The target was a DinB-like domain-containing protein from Planctomycetota, possibly a single domain of it, with this sequence: MGNLWNDLLGRQYEAALCTLNYSIEKSPEPAWQGKVVNMTFDQAVFHTLFFTDYYLGKKPEELKQQAYHRQHAEFFADYEEMEPRAQRQRYTKATLGDYLQFCRAKAKETLAVETAQDLAAACEFPPKTFSRAELHVYNLRHIQHHAAQLVMRLRMDYQVDTPWFGSGWRAS

The starting design was a 70-residue minibinder: SNPYIDRVDRLARRTLAALDASGDDSPRGRRNRRYARAALYYIDEWQSGRGPLTPYASYKIYQNHEKLKQ

A model of the two together, with the target as the first chain:
């Protein structure tokens, strides 16, 4: 049985990722390719999952050391070129759905092993100076920030209403 | 002061000074100029809190720093 922080953070990662997953599944093709602020919808999904993955690691160096990244090298090849720059490939719902499930599993595994001391310690993501616990909240805010942009696009332009996923994962 | 930021700033500025002094215009020299300039740009965004890429500045500082170290 995990401690209070591990349990609540785990349920909130599940809910935030569930919200993002709904946007992936319900986006019609014109929405998927359409602009959301400075990115296309598919790029915003990738961007969100990439930083979810990044901040769930213990430190920056771990990101590219993961087997998932080595096994999907082409998928990750041009991320820095995709941040407000050109990208060479569009993402599919299938590949981003798979990456989302990887991030979801990573969140579960990460929170299953982090101790109270780990959470209280400074996060190892310079130049940030706040705790690991706060980094998780920072990460959750970032997921929901972009999920909300996608939810708004779908509601306003495509008549898709997103359920509120308040805690945990819910099949839709 | 942030010691990590100070280290990256120093490396980037030393890199640019050395490339300017040598006149290195090789592909590697041009890449290292690009990395150093990007690092300094994102340090400025991180410190000021302004600009469209400020939320991602910490990642970009790290990424360009790693490329410069290679």
């Amino acid at each position: 049985m995990g401690n209070l922080w591990n349990d609540l953070l785990g349920r909130q990662y599940e809910a935030a990722l569930c919200t993002l997953n709904y946007s992936i599944e319900k986006s019609p093709e014109p929405a998927w390719q359409g602009k959301v602020v400075n990115m296309t919808f598919d790029q915003a999904v990738f961007h969100t999952l990439f930083f979810t993955d990044y901040y769930l690691g213990k430190k920056p160096e771990e990101l590219k050391q993961q087997a998932y990244h080595r096994q999907h090298a082409e998928f990750f090849a041009d991320y820095e070129e995709m941040e407000p720059r050109a990208q060479r490939q569009r993402y599919t719902k299938a590949t981003l759905g798979d990456y989302l499930q990887f991030c979801r599993a990573k969140a579960k595994e990460t929170l299953a092993v982090e101790t109270a001391q780990d959470l209280a310690a400074a996060c190892e993501f310079p130049p940030k100076t706040f705790s690991r616990a706060e980094l998780h909240v920072y990460n959750l805010r970032h997921i929901q920030h972009h999920a909300a942009q996608l939810v708004m696009r779908l509601r306003m332009d495509y008549q898709v209403d997103t359920p509120w996923f308040g805690s945990g994962w819910r099949a839709s | 002061s942030n010691p990590y930021i100070d280290r990256v700033d120093r490396l980037a500025r030393r890199t640019l000074a050395a490339l300017d002094a040598s006149g290195d215009d090789s592909p590697r020299g041009r890449r290292n100029r690009r990395y150093a300039r990007a690092a300094l740009y994102y340090i400025d965004e991180w410190q000021s809190g302004r600009g469209p890429l400020t939320p991602y500045a910490s990642y970009k500082i790290y990424q360009n720093h790693e490329k410069l170290k290679q």

The site combined a helical surface of the target, rich in aromatic residues, with a loop carrying Pro126, Pro127 and Lys128. The binder's third helix lay against the target's His47, Phe50, Phe51, Tyr54 and Pro60, while its Asn2, Tyr4, Ile5, Trp46 and Ser58 met the loop. All structures and effects on binding described here were computed, not measured. Each trial was compared with the baseline, the best design up to that point.

## Trial 1: Tyr4Leu

Tyr4, in the binder's first helix, rested against the target's Pro126. The leucine variant underperformed in silico and was not carried forward. It could not be placed reliably on the target. Aromatic rings stack well on proline, and a branched aliphatic side chain may have been a poor substitute for that flat face.

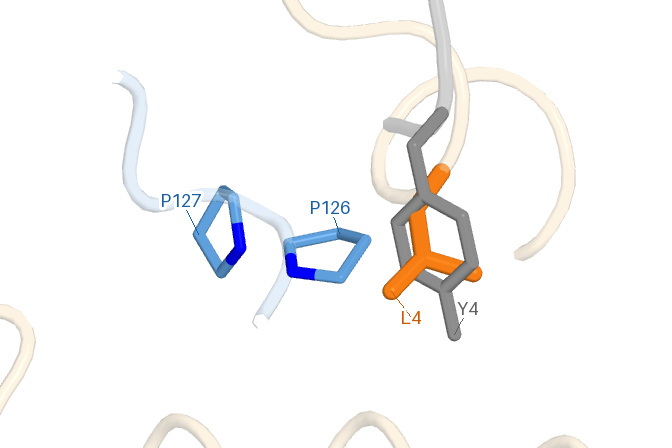
Tyr4Leu beside the target's Pro126 and Pro127, with the old side chain in gray, the new one in orange and target residues in blue. Dashes in these pictures mark polar contacts in a single prediction; a bond that most other predictions lack is treated as absent in the text.

## Trial 2: Tyr62Arg/Lys67Arg

Both mutations lay in the binder's third helix, where Tyr62 touched the target's Pro60 and Lys67 had no lasting contact. The pair came out far behind in the prediction, with no dependable binding mode. Suspicion fell on position 62, the one at the interface, but this trial could not separate the two.

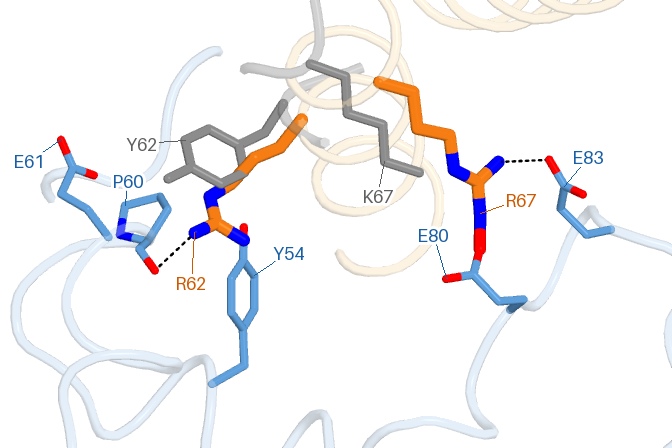
Tyr62Arg/Lys67Arg with the target's Tyr54, Pro60, Glu61, Glu80 and Glu83.

## Trial 3: Tyr62Arg

Here the tyrosine against the target's Pro60 was replaced on its own. The mutation was predicted to be severely damaging, and the starting design remained the baseline. The binder's position was again uncertain. Arginine at 62 was thus enough to account for the previous result, perhaps because a long, positively charged side chain suited this spot poorly, despite the target's nearby Glu61.

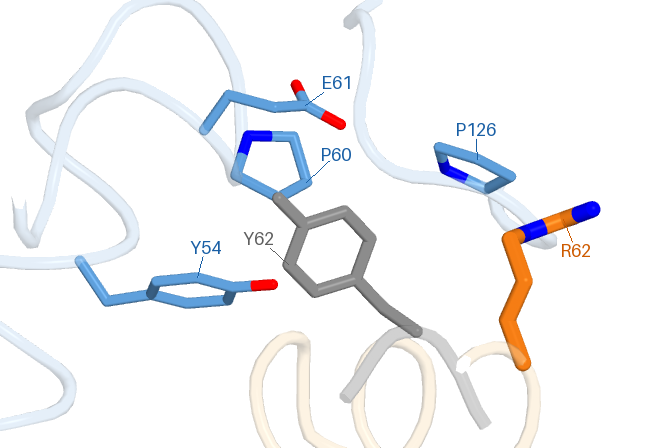
Tyr62Arg with the target's Tyr54, Pro60, Glu61 and Pro126.

## Trial 4: Tyr59Thr/Lys60Arg

The binder's Tyr59 sat among the target's Phe50, Phe51 and Tyr54, while its neighbor Lys60 only grazed the target's Glu80 and Glu83. The predicted effect was negative, and the pair was dropped. No trustworthy complex emerged. Threonine is too short to cover three aromatic rings and favors helices less, making it the likelier cause, though it was not tested alone.

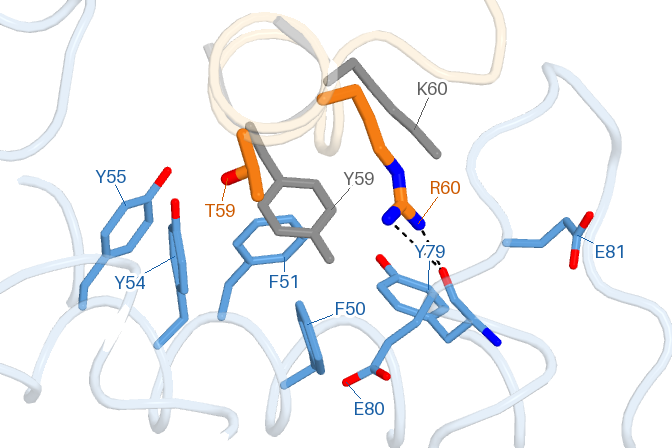
Tyr59Thr/Lys60Arg with the target's Phe50, Phe51, Tyr54, Tyr79 and Glu80.

## Trial 5: Ala38Val/Tyr41His

Ala38 and Tyr41 belonged to the binder's second helix, and neither made a stable contact with the target. This variant outperformed the baseline in silico by a wide margin and replaced it.

The new residues made no stable contact either, but the interface changed elsewhere. The binder's Pro55 gained packing against the target's Tyr138, Trp46 and Ser58 lost their packing on the target's Pro127, and Ser58 lost its hydrogen bond to the target's Lys128. These changes do not readily explain so large a gain. The pair may have altered how the binder's helices sat together, and neither mutation could be credited separately.

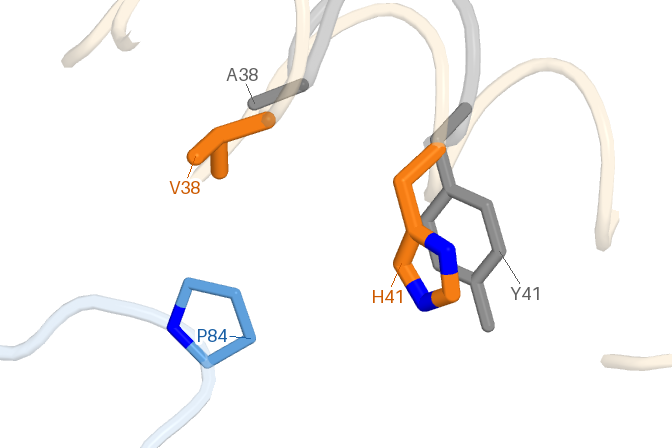
Ala38Val/Tyr41His with the target's Pro84.

## Trial 6: Asn2Trp/Tyr56Ala

Asn2, near the binder's N-terminus, hydrogen-bonded to the backbone of the target's Pro127. Tyr56, in the third helix, now lay against the target's Phe51, Tyr79 and Met82. Together the mutations were expected to reduce affinity sharply, and they were discarded.

Trp2 leaned on Pro127 without the hydrogen bond, and Ala56 reached only Phe51. New contacts from the binder's Tyr59 to the target's Leu63, and from Lys60 to the backbone of the target's Tyr79, did not compensate. The lost hydrogen bond, the lost packing or both could have been responsible.

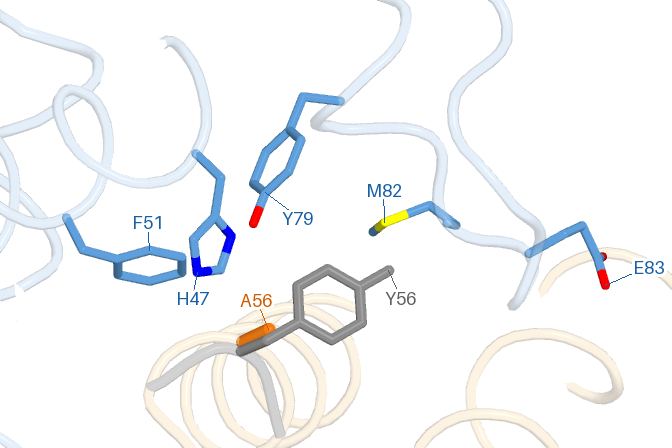
Tyr56Ala with the target's His47, Phe51, Tyr79, Met82 and Glu83.

## Trial 7: Tyr4Gln/Pro55Tyr

The binder's Tyr4 covered the target's Pro126 and Pro127. Pro55, at the start of the third helix, nestled among the target's Phe51, Tyr55, Tyr138 and His142. The prediction put this pair far behind, so the baseline stood. No reliable pose was found. Glutamine removed the ring from the prolines, and tyrosine may have overfilled the space around position 55, but their shares of the loss were unknown.

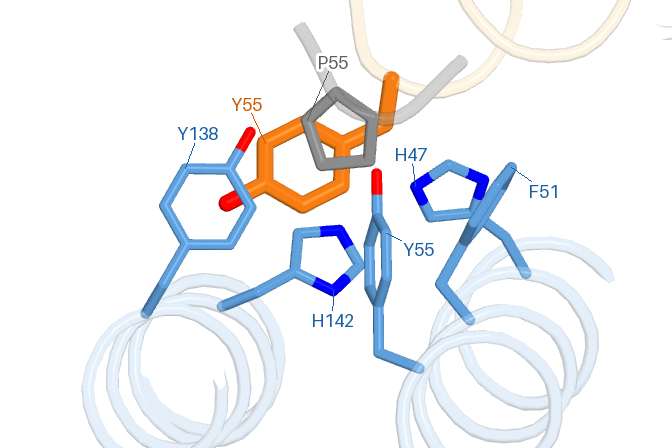
Pro55Tyr with the target's His47, Phe51, Tyr55, Tyr138 and His142.

## Trial 8: Tyr62Gln

The binder's Tyr62, still against the target's Pro60, became a neutral amide. This was predicted to be tolerated, with no gain to carry forward. Gln62 kept the Pro60 contact. A ring was apparently not required here, which suggested that arginine's earlier penalty came from its charge or shape.

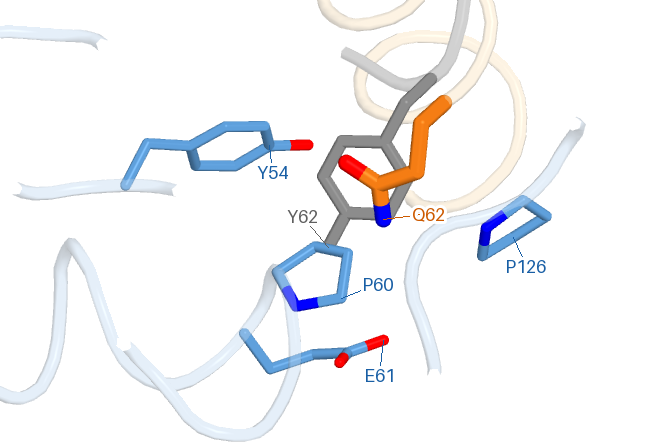
Tyr62Gln with the target's Tyr54, Pro60, Glu61 and Pro126.

## Trial 9: Tyr42Phe

This mutation removed the hydroxyl from a second-helix residue that had no consistent contact with the target. The variant came out level in the prediction, and the baseline kept its tyrosine. Phe42 also stayed clear of the target, so the hydroxyl probably contributed little.

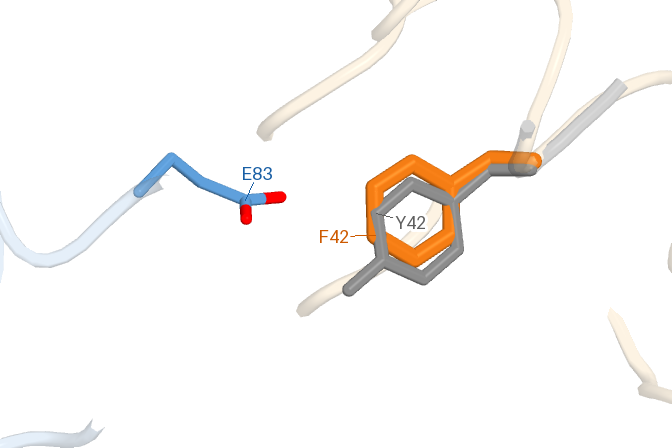
Tyr42Phe with the target's Glu83.

## Trial 10: Pro55Val

Valine replaced the binder's proline among the target's Phe51, Tyr55, Tyr138 and His142. The predicted effect was neutral, and the mutation was not kept.

Val55 retained these contacts except the one with the target's Tyr55, and the binder shifted. Its Trp46 met the target's Pro127, Pro52 met the target's Asn38, and Thr54 hydrogen-bonded to the target's His142. Another compact side chain could evidently stand in for proline, though the rearrangement brought no net benefit.

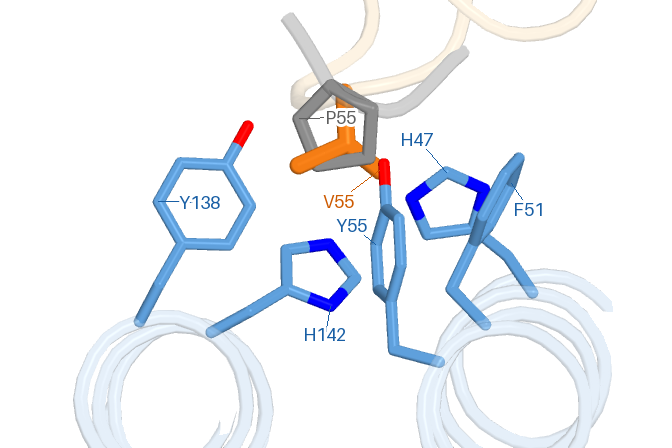
Pro55Val with the target's His47, Phe51, Tyr55, Tyr138 and His142.

## Trial 11: Lys60Arg

The binder's Lys60 brushed the target's Tyr79 and Glu80. Arginine was expected to leave affinity about unchanged and was not adopted. It hydrogen-bonded to the backbone of Glu80, a bond that may have been worth little at the edge of the site. The result pointed toward Tyr59Thr as the harmful mutation in trial 4, although the baseline had since changed.

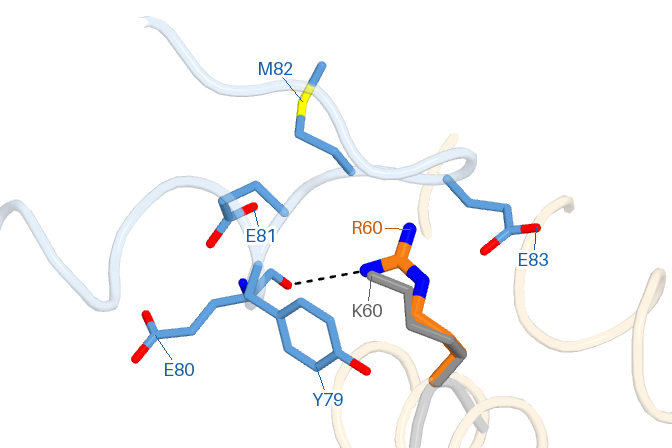
Lys60Arg with the target's Tyr79 through Glu83.

## Trial 12: Ser58Asp

Ser58, in the binder's third helix, was in only marginal contact with the target's Pro127 and Lys128. Aspartate underperformed in silico and was set aside.

Yet Asp58 packed against Pro127 and formed a salt bridge with Lys128, and the binder's Trp46 regained Pro127. The contacts therefore did not explain the loss. Stripping water from a carboxylate, or placing aspartate within a helix, may have cost more than the salt bridge returned.

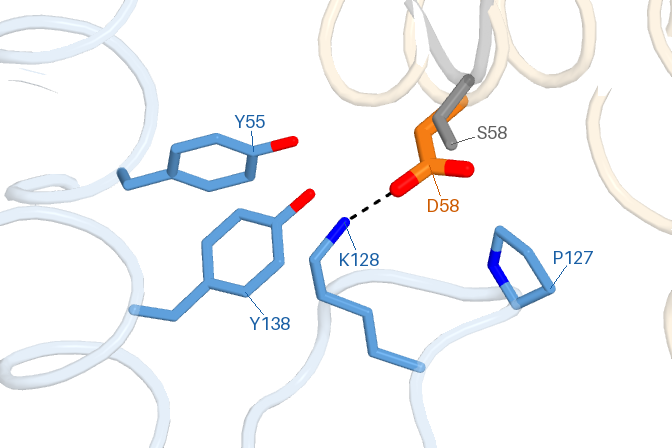
Ser58Asp with the target's Tyr55, Pro127, Lys128 and Tyr138.

## Trial 13: Val38Ile/Tyr62Lys

The binder's Val38 had no persistent contact with the target, and Tyr62 lay on the target's Pro60. The predicted effect was strongly negative, leaving the baseline in place. The complex could not be modelled with confidence. Lysine's resemblance to arginine suggested that positive charge at 62 was unfavorable, but isoleucine at 38 could also have contributed.

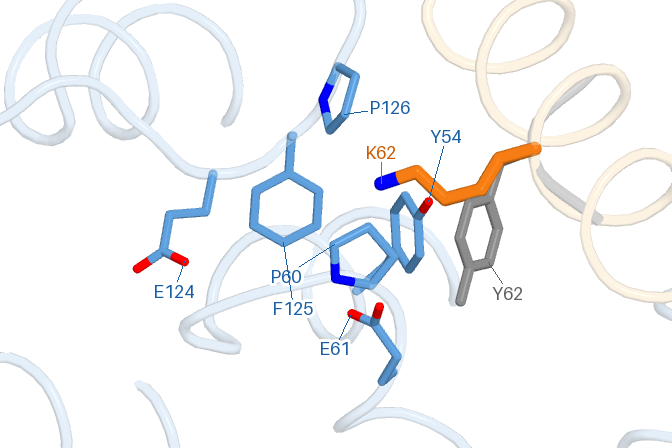
Tyr62Lys laid onto the earlier design's pose, with the target's Tyr54, Pro60, Glu61, Phe125 and Pro126.

## Trial 14: Pro55Asp

This mutation put a carboxylate where the binder's proline met the target's Phe51, Tyr55, Tyr138 and His142. It was predicted to be advantageous, and the variant became the baseline.

Asp55 packed against the target's Phe51, Tyr55 and Tyr138, hydrogen-bonded to both tyrosines and formed a salt bridge with the target's Lys128. Elsewhere, the binder's Trp46 touched the target's Pro127, Tyr56 hydrogen-bonded to the backbone of the target's Tyr79, and Tyr62 reached the target's Pro126.

The pocket looked hydrophobic, but its tyrosine hydroxyls and lysine offered polar partners that proline and valine could not use. Those partners probably repaid the cost of burying a charge. Aspartate also suits the first turn of a helix, which may help explain why it fared better here than at 58.

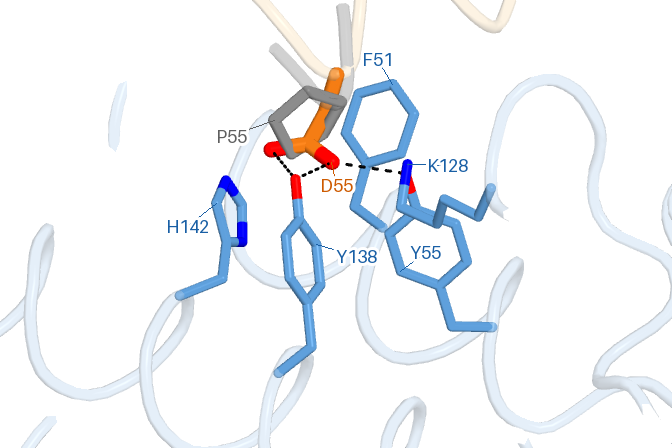
Pro55Asp with the target's Phe51, Tyr55, Lys128, Tyr138 and His142.

## Trial 15: Tyr56Glu/Gln63Val

The binder's Tyr56 packed against the target's Phe51 and Tyr79 and hydrogen-bonded to the latter's backbone. Gln63, further along the helix, scarcely reached the target's Lys64. The pair performed on a par with the baseline in silico and was not retained.

Glu56 kept both packing contacts without the hydrogen bond, and Val63 met the target's Met82. The binder's Val38 and His41 reached the target's Met82 and Pro84, respectively, while Lys60 moved its backbone hydrogen bond from the target's Glu80 to Tyr79. Glutamate may have been long enough to cover what alanine could not, or the added contacts may have masked a loss.

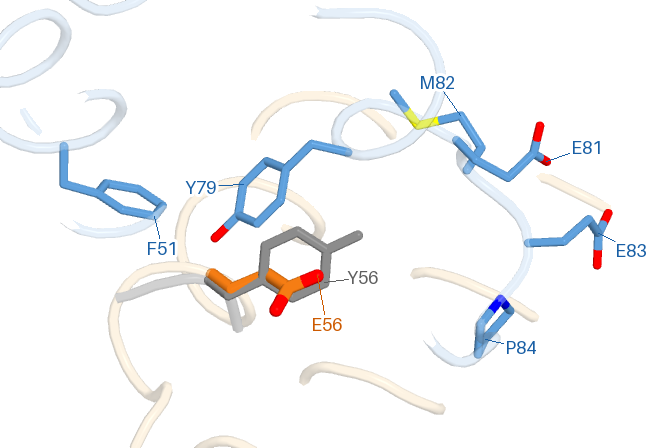
Tyr56Glu with the target's Phe51, Tyr79, Glu81, Met82, Glu83 and Pro84.

## Trial 16: Tyr62Trp

In this baseline, the binder's Tyr62 touched the target's Pro60 and Pro126 and hydrogen-bonded to its Glu61. Tryptophan was predicted to be tolerated without improvement, so tyrosine stayed. Trp62 lay against Pro60 and Glu61, giving up the hydrogen bond and the Pro126 contact. As with glutamine, a neutral side chain that reached Pro60 seemed sufficient.

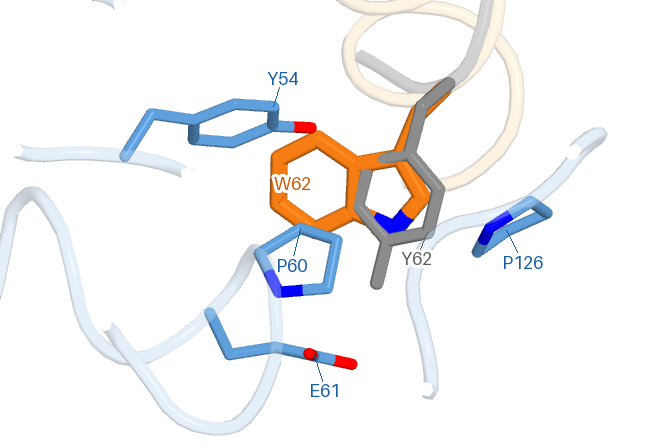
Tyr62Trp with the target's Tyr54, Pro60, Glu61 and Pro126.

## Trial 17: Glu45Ser

Glu45, in the binder's second helix, had no sustained contact with the target. Serine came out neither ahead nor behind in the prediction, and the baseline was unchanged. It made no steady contact either, consistent with a position that mattered little to the interface.

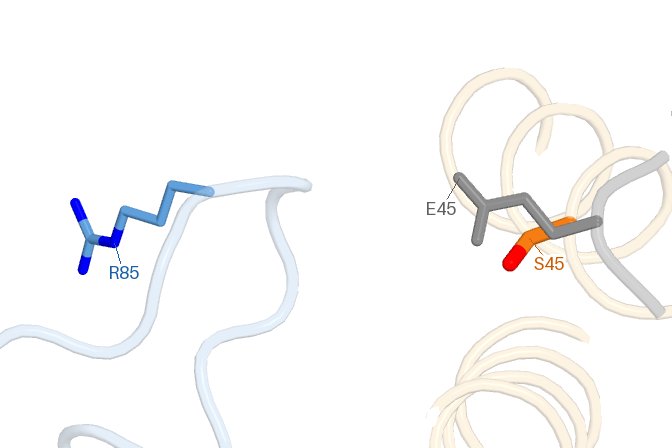
Glu45Ser with the target's Arg85.

## The resulting design

The best design came from trial 14 and carried Ala38Val/Tyr41His/Pro55Asp. It was predicted to bind far better than the starting design, with a confidently modelled interface.

Its sequence was: SNPYIDRVDRLARRTLAALDASGDDSPRGRRNRRYARVALHYIDEWQSGRGPLTDYASYKIYQNHEKLKQ

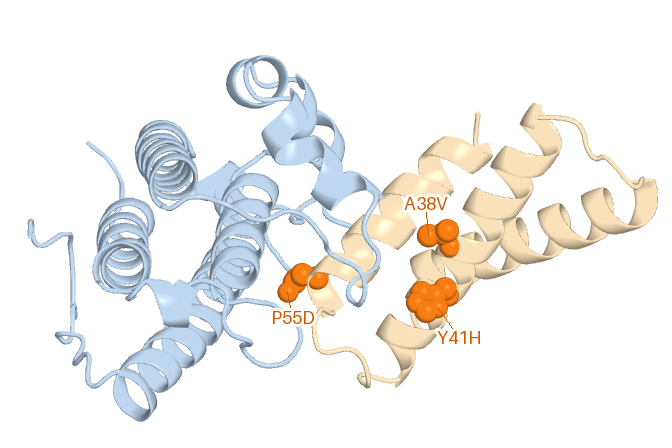
The whole final complex, with the target in pale blue, the binder in pale orange and the side chains that differ from the start as orange spheres.

## What the predictions favor

The predictions favor an interface centered on the binder's third helix. Position 55 does best with aspartate, which pairs with the target's Tyr55, Tyr138 and Lys128. Position 59 appears to need a large aromatic side chain against the target's Phe50, Phe51 and Tyr54. Position 56 seems to need enough length to reach the target's Phe51 and Tyr79, and position 62 accepts neutral tyrosine, glutamine or tryptophan against its Pro60.

At the target's Pro126 and Pro127, the models favor keeping the binder's aromatic Tyr4, supported by Asn2's backbone hydrogen bond and the packing of Ile5 and Trp46. Val38 and His41 are best kept together, although their benefit remains unexplained.

The predictions argue against leucine at 4, aspartate at 58 and arginine at 62. Lysine at 62, tyrosine at 55, tryptophan at 2, glutamine at 4 and small residues at 56 or 59 are also suspect, though each was tried only alongside another mutation. A salt bridge to the target's Lys128 is not enough in itself: the favored carboxylate also has the target's two tyrosines as hydrogen-bond partners.